Side-chain replacements in a nanobody designed against a recombinase domain protein

The site posed a mixed chemical problem: a binder had to cover nonpolar side chains while also satisfying the charged groups and exposed backbone beside them, which are costly to remove from water without a partner. The target was a resolvase/invertase-type recombinase catalytic domain-containing protein from Actinomycetes, and the binder was a 123-residue nanobody. All structures, and all judgments of whether a change strengthened, weakened or preserved binding, were computed rather than measured.

Target sequence: MHQPRPPSRTAVVYLCTTVHTAPQPLVAACRAYADVRGWRVVDVQHDDTGQSDPTNPRERPALARAIETLRTTDASVLVTVSPEMISPLATELGQVTNRVVDAGGFIHTMGWASAQLLNRRSA

Starting nanobody: QVQLVESGGALVQPGGSLRLSCAASGFTVSIAVTRWYRQAPGKEREWVAGIGSISGRTSYEDSVKGRFTISRDDARNTVYLQMNSLKPEDTAVYYCAAPIPDPDNRFGGDIYWGQGTQVTVSS

The predicted pose of the binder on its target:
Amino acid sequence: MHQPRPPSRTAVVYLCTTVHTAPQPLVAACRAYADVRGWRVVDVQHDDTGQSDPTNPRERPALARAIETLRTTDASVLVTVSPEMISPLATELGQVTNRVVDAGGFIHTMGWASAQLLNRRSA
Amino acid sequence: QVQLVESGGALVQPGGSLRLSCAASGFTVSIAVTRWYRQAPGKEREWVAGIGSISGRTSYEDSVKGRFTISRDDARNTVYLQMNSLKPEDTAVYYCAAPIPDPDNRFGGDIYWGQGTQVTVSS
Repeated sequence: MHQPRPPSRTAVVYLCTTVHTAPQPLVAACRAYADVRGWRVVDVQHDDTGQSDPTNPRERPALARAIETLRTTDASVLVTVSPEMISPLATELGQVTNRVVDAGGFIHTMGWASAQLLNRRSA
Repeated sequence: QVQLVESGGALVQPGGSLRLSCAASGFTVSIAVTRWYRQAPGKEREWVAGIGSISGRTSYEDSVKGRFTISRDDARNTVYLQMNSLKPEDTAVYYCAAPIPDPDNRFGGDIYWGQGTQVTVSS
């Protein structure tokens, strides 16, 4: 049994899509997901770069900004939809996870089933 | 299994000092992030300070910079918050917290909280 939980957390939303996908429905789903849990969203960051390229990784400036928000504010949760939004590459995923933890937070994936449910309610 | 126990809270006069301790078990403070939070009656919890796991980098909320110092003692598996120049607005229950990833799910986890220790700054 988990110990009694203290009150609400503060969250950063991070999304990574292609240029062909509007992020607004996913942002709304992440906000609704956080709201149900009493988490206050203080920052939303979005890269439209698509998935990481294993042969020529690119800097993802919005991910870097999201991690900096964890380091410099009261945010403790980085909310995204799925691990692939961070990276499909196991090594990069681990490296980003370590950066997030060292900044004082952790990654929380809400899952595509939750995103679809919350979008249907929001639409 | 994961447990955090705060101690050191007391009643002090404005301008006074206190040192809070956060004794950890079930994980090692030198390889985990630990943060201090505080919550005044009727207010939301707010982040106060943090210490990074790998880097050991410290960070502080603006209103406590220069007055509070977070540190850790790896031999005692304990994190400290030294509070100097205390003010009435520092009155709160102080909590330490650690984000611990789920050992079975790289992107699962929870934030574990101590029970809190009361700090009262009053003349």

Residues were numbered sequentially along each chain, not by an antibody scheme. In the starting model, binder R35 in CDR1 hydrogen-bonded to the target backbone at L70, A75, A103 and G104, while CDR2 lay near target R71 and D102. In CDR3, binder F107 rested against target P83, L93, I107 and T109. Each candidate was made from the incumbent, the best design up to that point.

R106P, in CDR3, was predicted to be a neutral change. The binder's arginine had only grazed target L93, G94 and T97, and proline kept a light touch on T97, suggesting that the long charged side chain contributed little in this design. Elsewhere, binder S53 gained a hydrogen bond to target D102, and binder W113 lost its packing against target P6. The starting design remained the incumbent.

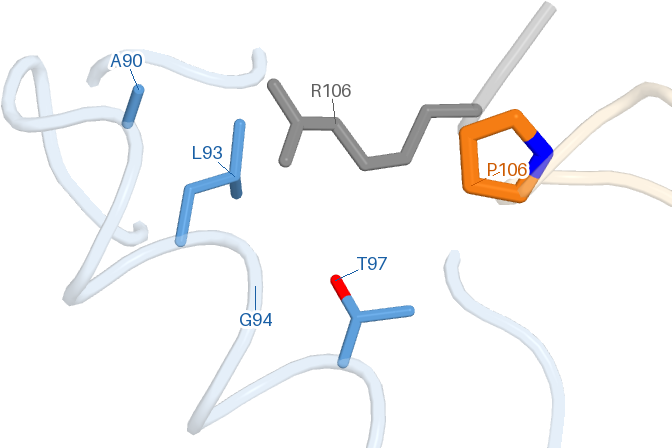
R106P, with the old side chain in gray, the new one in orange and target A90, L93, G94 and T97 in blue. These views use one predicted model apiece and draw its polar contacts as dashes; a bond that most other predictions lack is treated as absent in the text.

Bearing P99Q in CDR3, the binder was predicted to bind less strongly. The proline had lain against the ring of target F106, whereas the glutamine candidate could not be placed reliably and was dropped. A polar amide may have been a poor match for this nonpolar spot.

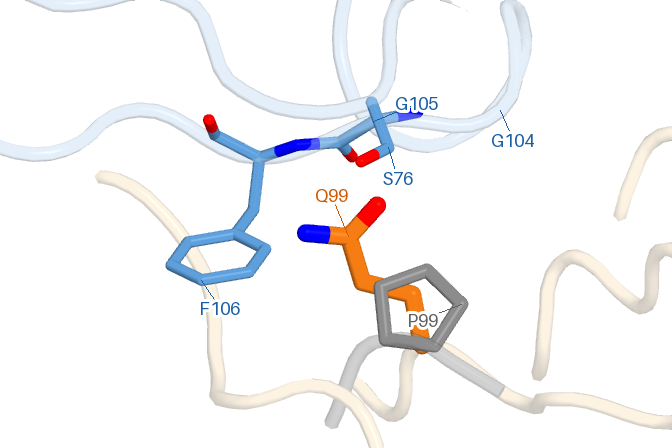
P99Q laid onto the earlier design's pose, with target S76, G104, G105 and F106.

Against the target, P99N made for a worse predicted binder and was not kept. No dependable model showed what replaced the proline's contact with target F106. Asparagine carries the same amide as glutamine on a shorter arm, so polarity seemed a likelier difficulty than length.

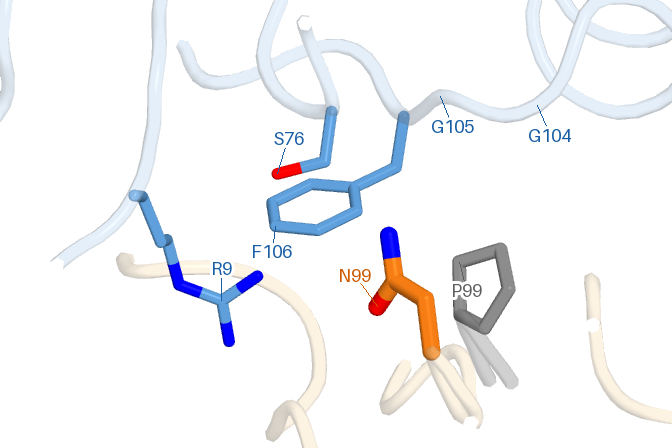
P99N beside target R9, S76, G104, G105 and F106.

The computed verdict on P99G was a setback, and proline stayed. Glycine removed the carbon ring that had met target F106 and freed the backbone, and the binding geometry became uncertain. Since no amide was introduced, the loss of nonpolar surface was a plausible common cause at this position.

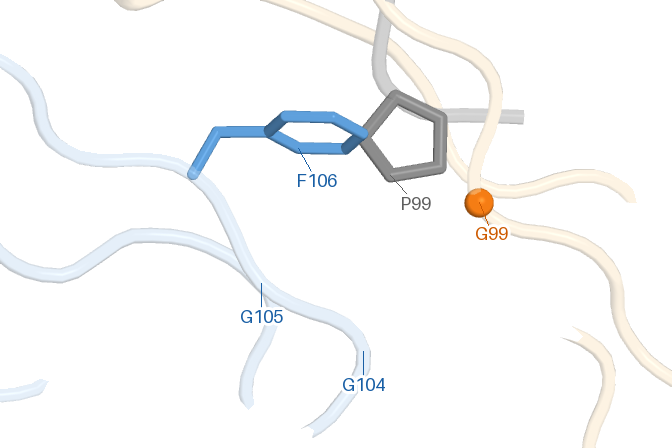
P99G beside target G104, G105 and F106.

With G109I in CDR3, the nanobody was expected to bind more weakly. The binder's glycine had just brushed target F106. Isoleucine offered more hydrocarbon to that ring, but gave no trustworthy complex and was rejected. The loop may have needed the small size or backbone freedom of glycine.

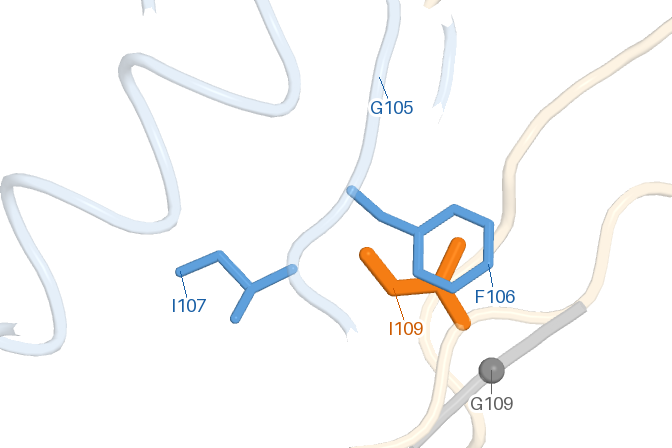
G109I laid onto the earlier design's pose, with target G105, F106 and I107.

G109F made for a poorer binder in the calculations, leaving the incumbent in place. Phenylalanine could in principle have turned the glancing contact with target F106 into aromatic stacking, but no clear binding mode emerged. A nearby aromatic ring apparently did not mean that there was usable room.

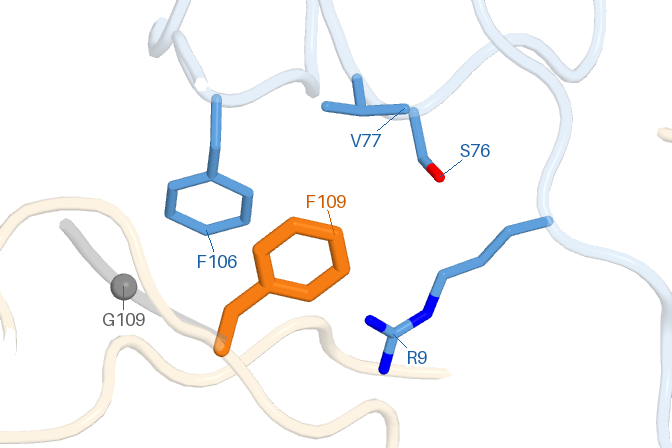
G109F beside target R9, S76, V77 and F106.

For D110F in CDR3, the prediction was roughly neutral. The binder's aspartate had formed a salt bridge with target R9, whereas phenylalanine only skimmed target R9 and F106. Binder S53 again gained its hydrogen bond to target D102, and binder W113 lost its packing on target P6. The salt bridge seemed dispensable, perhaps because water competes well for surface charges, but without a gain the aspartate was retained.

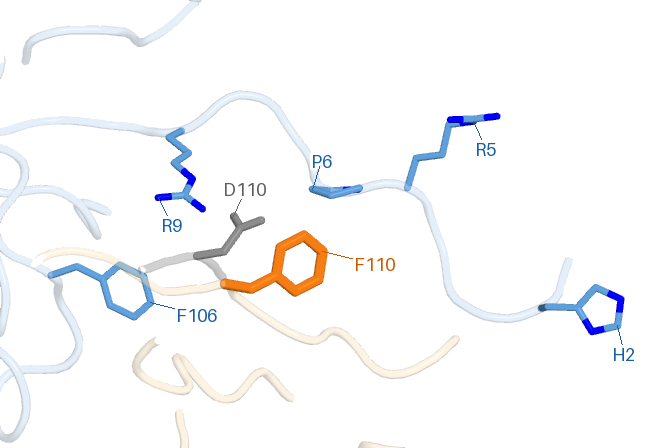
D110F beside target H2, R5, P6, R9 and F106.

Carrying F107V in CDR3, the binder was modelled as binding less strongly. Phenylalanine had spanned target P83, L93, I107 and T109, while the valine candidate had no well-defined position and was discarded. Valine is also hydrophobic, so this patch probably called for the reach and broad face of the ring.

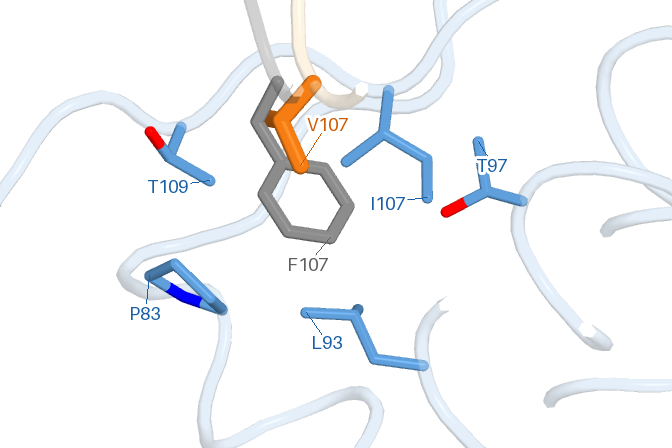
F107V beside target P83, L93, T97, I107 and T109.

G52S, in CDR2, made for a better predicted binder and became the incumbent. Glycine had lightly touched target D102, and serine grazed both D102 and target R71. Binder S53 gained the hydrogen bond to D102 and binder W113 lost its packing on target P6, but both shifts had also occurred in the neutral candidates. The contacts therefore did not explain the gain, although serine may have steadied the loop.

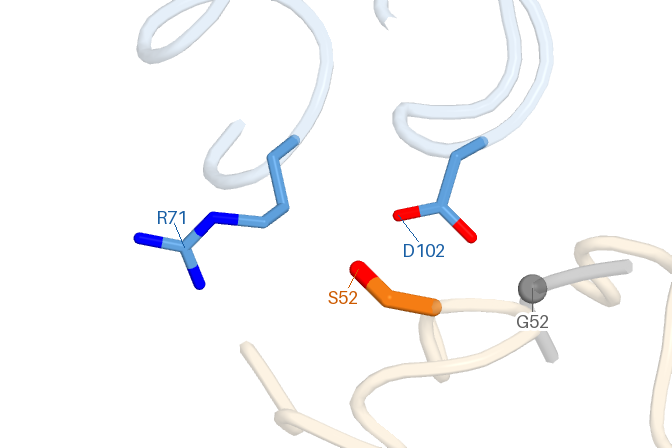
G52S beside target R71 and D102.

G109S was computed to be a severe setback and was not adopted. The binder's glycine had made only marginal contact with target R9 and F106, and with serine the complex could not be modelled with confidence. That so small a side chain fared badly suggested a backbone shape, or a very close fit, available only to glycine.

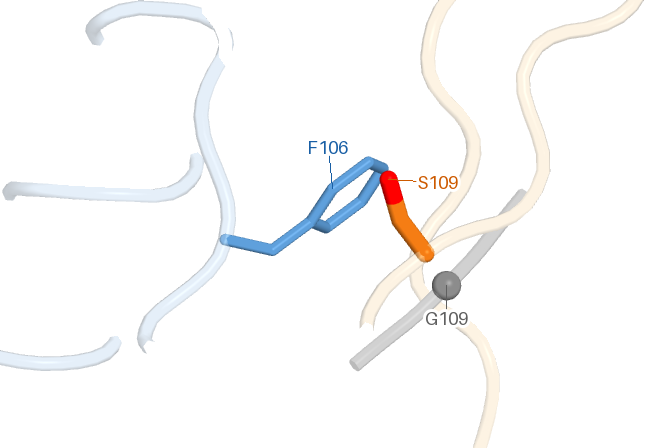
G109S laid onto the earlier design's pose, with target F106.

Bearing I100V in CDR3, the binder had weaker predicted binding, so isoleucine stayed. Both side chains barely reached target F106, but binder R106 lost the packing against target L93 that it had in this incumbent. Removing a methyl group may thus have acted indirectly, by altering how the loop was supported.

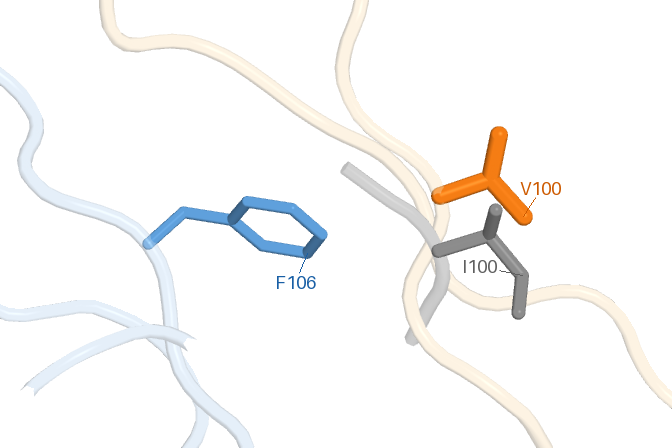
I100V beside target F106.

Together, V33A in CDR1 and I54K and R57E in CDR2 made for a better binder in the model, and all three were carried forward. Binder R57 had held a positive charge near target R71, whereas E57 lay against that arginine and formed a salt bridge with it. Binder V33 had pressed on target D102 and G104, while the smaller alanine only skirted target V101 through G104. Binder position 54 kept its backbone hydrogen bond to D102, which needs no particular side chain.

In addition, binder R35 gained a hydrogen bond to the backbone of target D74, and the backbones of binder S53 and S55 made new bonds to target D102. Turning repulsion into attraction at target R71 was an appealing explanation, but no candidate isolated any of the three replacements.

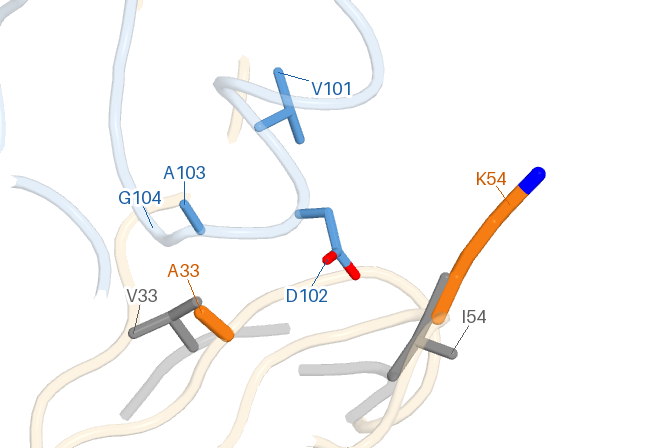
V33A and I54K beside target V101, D102, A103 and G104.

The combination of R35E, K54N and F107Y was a large predicted setback, and the incumbent stood. No reliable arrangement was found, so only the old contacts offered clues. Binder R35 had bonded to the target backbone at L70, D74, A75, A103 and G104, and glutamate is shorter and cannot donate hydrogen bonds to carbonyls. Tyrosine added a hydroxyl to a ring that had met nonpolar target P83, L93 and I107, while asparagine could in principle have kept the backbone bond to target D102. Loss of the arginine was the chief suspect, though the effects could not be separated.

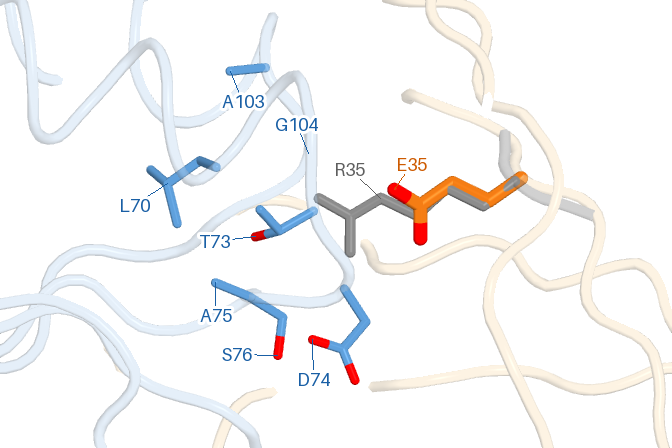
R35E laid onto the earlier design's pose, with target L70, T73, D74, A75, S76, A103 and G104.

With P99M, the binder was predicted to bind far more strongly, and this candidate became the incumbent. Proline had rested on target G104 and F106, whereas methionine packed only against G104. Binder S52 gained a hydrogen bond to the backbone of target D102, and binder R35 lost its packing against G104. These modest changes did not account for so large a gain. Proline was evidently not essential, and a preference for a nonpolar side chain fitted all the variants here, although glutamine, asparagine and glycine had been tried in an earlier design.

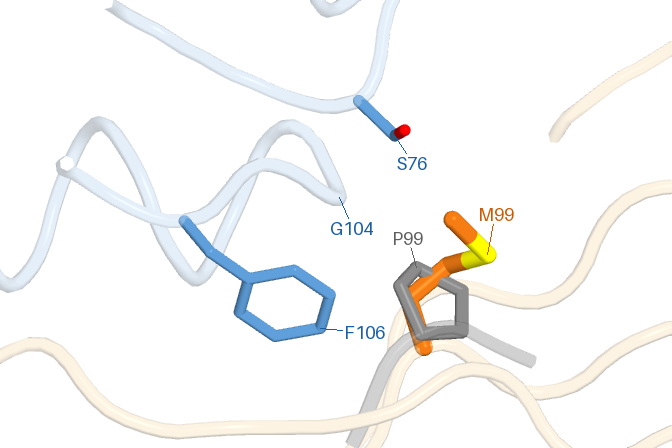
P99M beside target S76, G104 and F106.

S53K, in CDR2, made for a worse computed binder and was set aside. Lysine preserved the backbone hydrogen bonds to target D102 but lost the one made by the serine hydroxyl, and it formed no salt bridge in exchange. Binder S52 also lost its bond to the D102 backbone, while the backbone of binder G109 gained one to target R9. A short, well-placed hydroxyl apparently suited this aspartate better than an opposite charge on a long flexible chain.

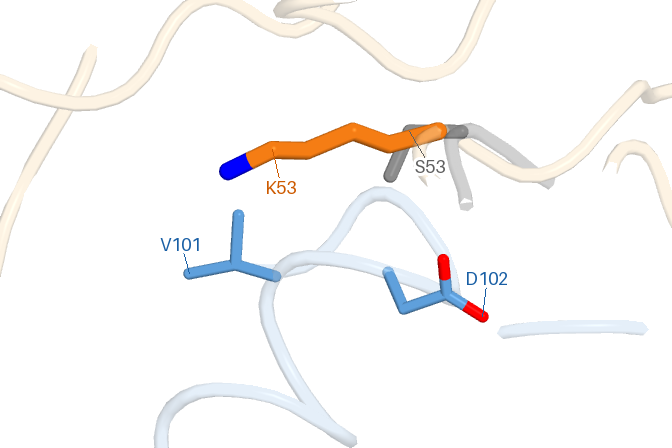
S53K beside target V101 and D102.

The predicted result of G109R was a major setback, and glycine was kept. In place of the glycine's faint contact with target F106, the candidate yielded no credible placement. Aliphatic, aromatic, small polar and charged side chains had all lost ground here, supporting the inference that the absence of a side chain was what mattered.

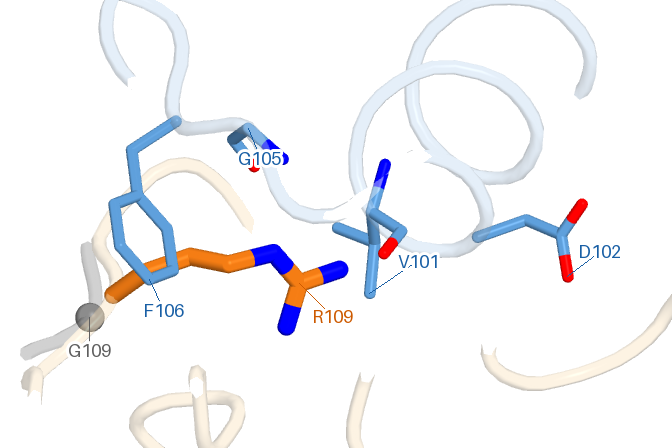
G109R laid onto the earlier design's pose, with target V101, D102, G105 and F106.

The best design overall carried V33A, G52S, I54K, R57E and P99M. It was predicted to be a far better binder than the starting nanobody, and its interface was modelled with confidence.

Final nanobody: QVQLVESGGALVQPGGSLRLSCAASGFTVSIAATRWYRQAPGKEREWVAGISSKSGETSYEDSVKGRFTISRDDARNTVYLQMNSLKPEDTAVYYCAAMIPDPDNRFGGDIYWGQGTQVTVSS

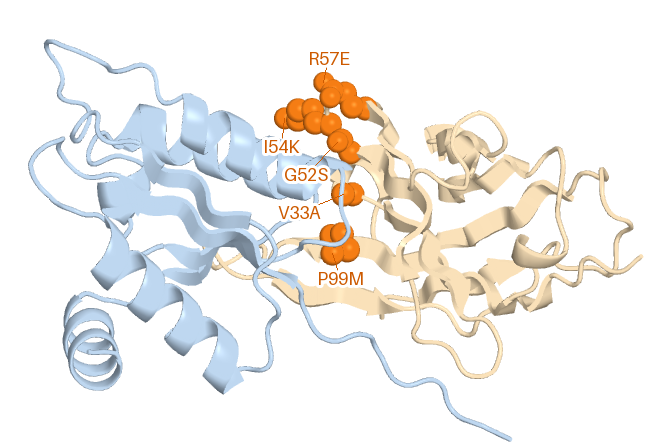
The whole final complex, with the target in pale blue, the binder in pale orange and the side chains that differ from the start as orange spheres.

On the polar part of the site, the predictions favored a binder with arginine at position 35 to hydrogen-bond to the exposed target backbone. They also favored small hydroxyl side chains at binder positions 52 and 53, which joined binder S55 and the CDR2 backbone around target D102. The preferred design placed glutamate at position 57 opposite target R71, although positions 35 and 57 were varied only in combinations.

On the nonpolar part, the predictions favored methionine at binder position 99 against target G104, and phenylalanine at 107 across target P83, L93, I107 and T109, with isoleucine at 100 and glycine at 109 in the same binder loop. Binder positions 106 and 110 each tolerated the one replacement tried. The changes to avoid in the binder, by these predictions, were an amide or glycine at 99, shrinking 100 or 107 to valine, lysine at 53, and any of the tested side chains at 109.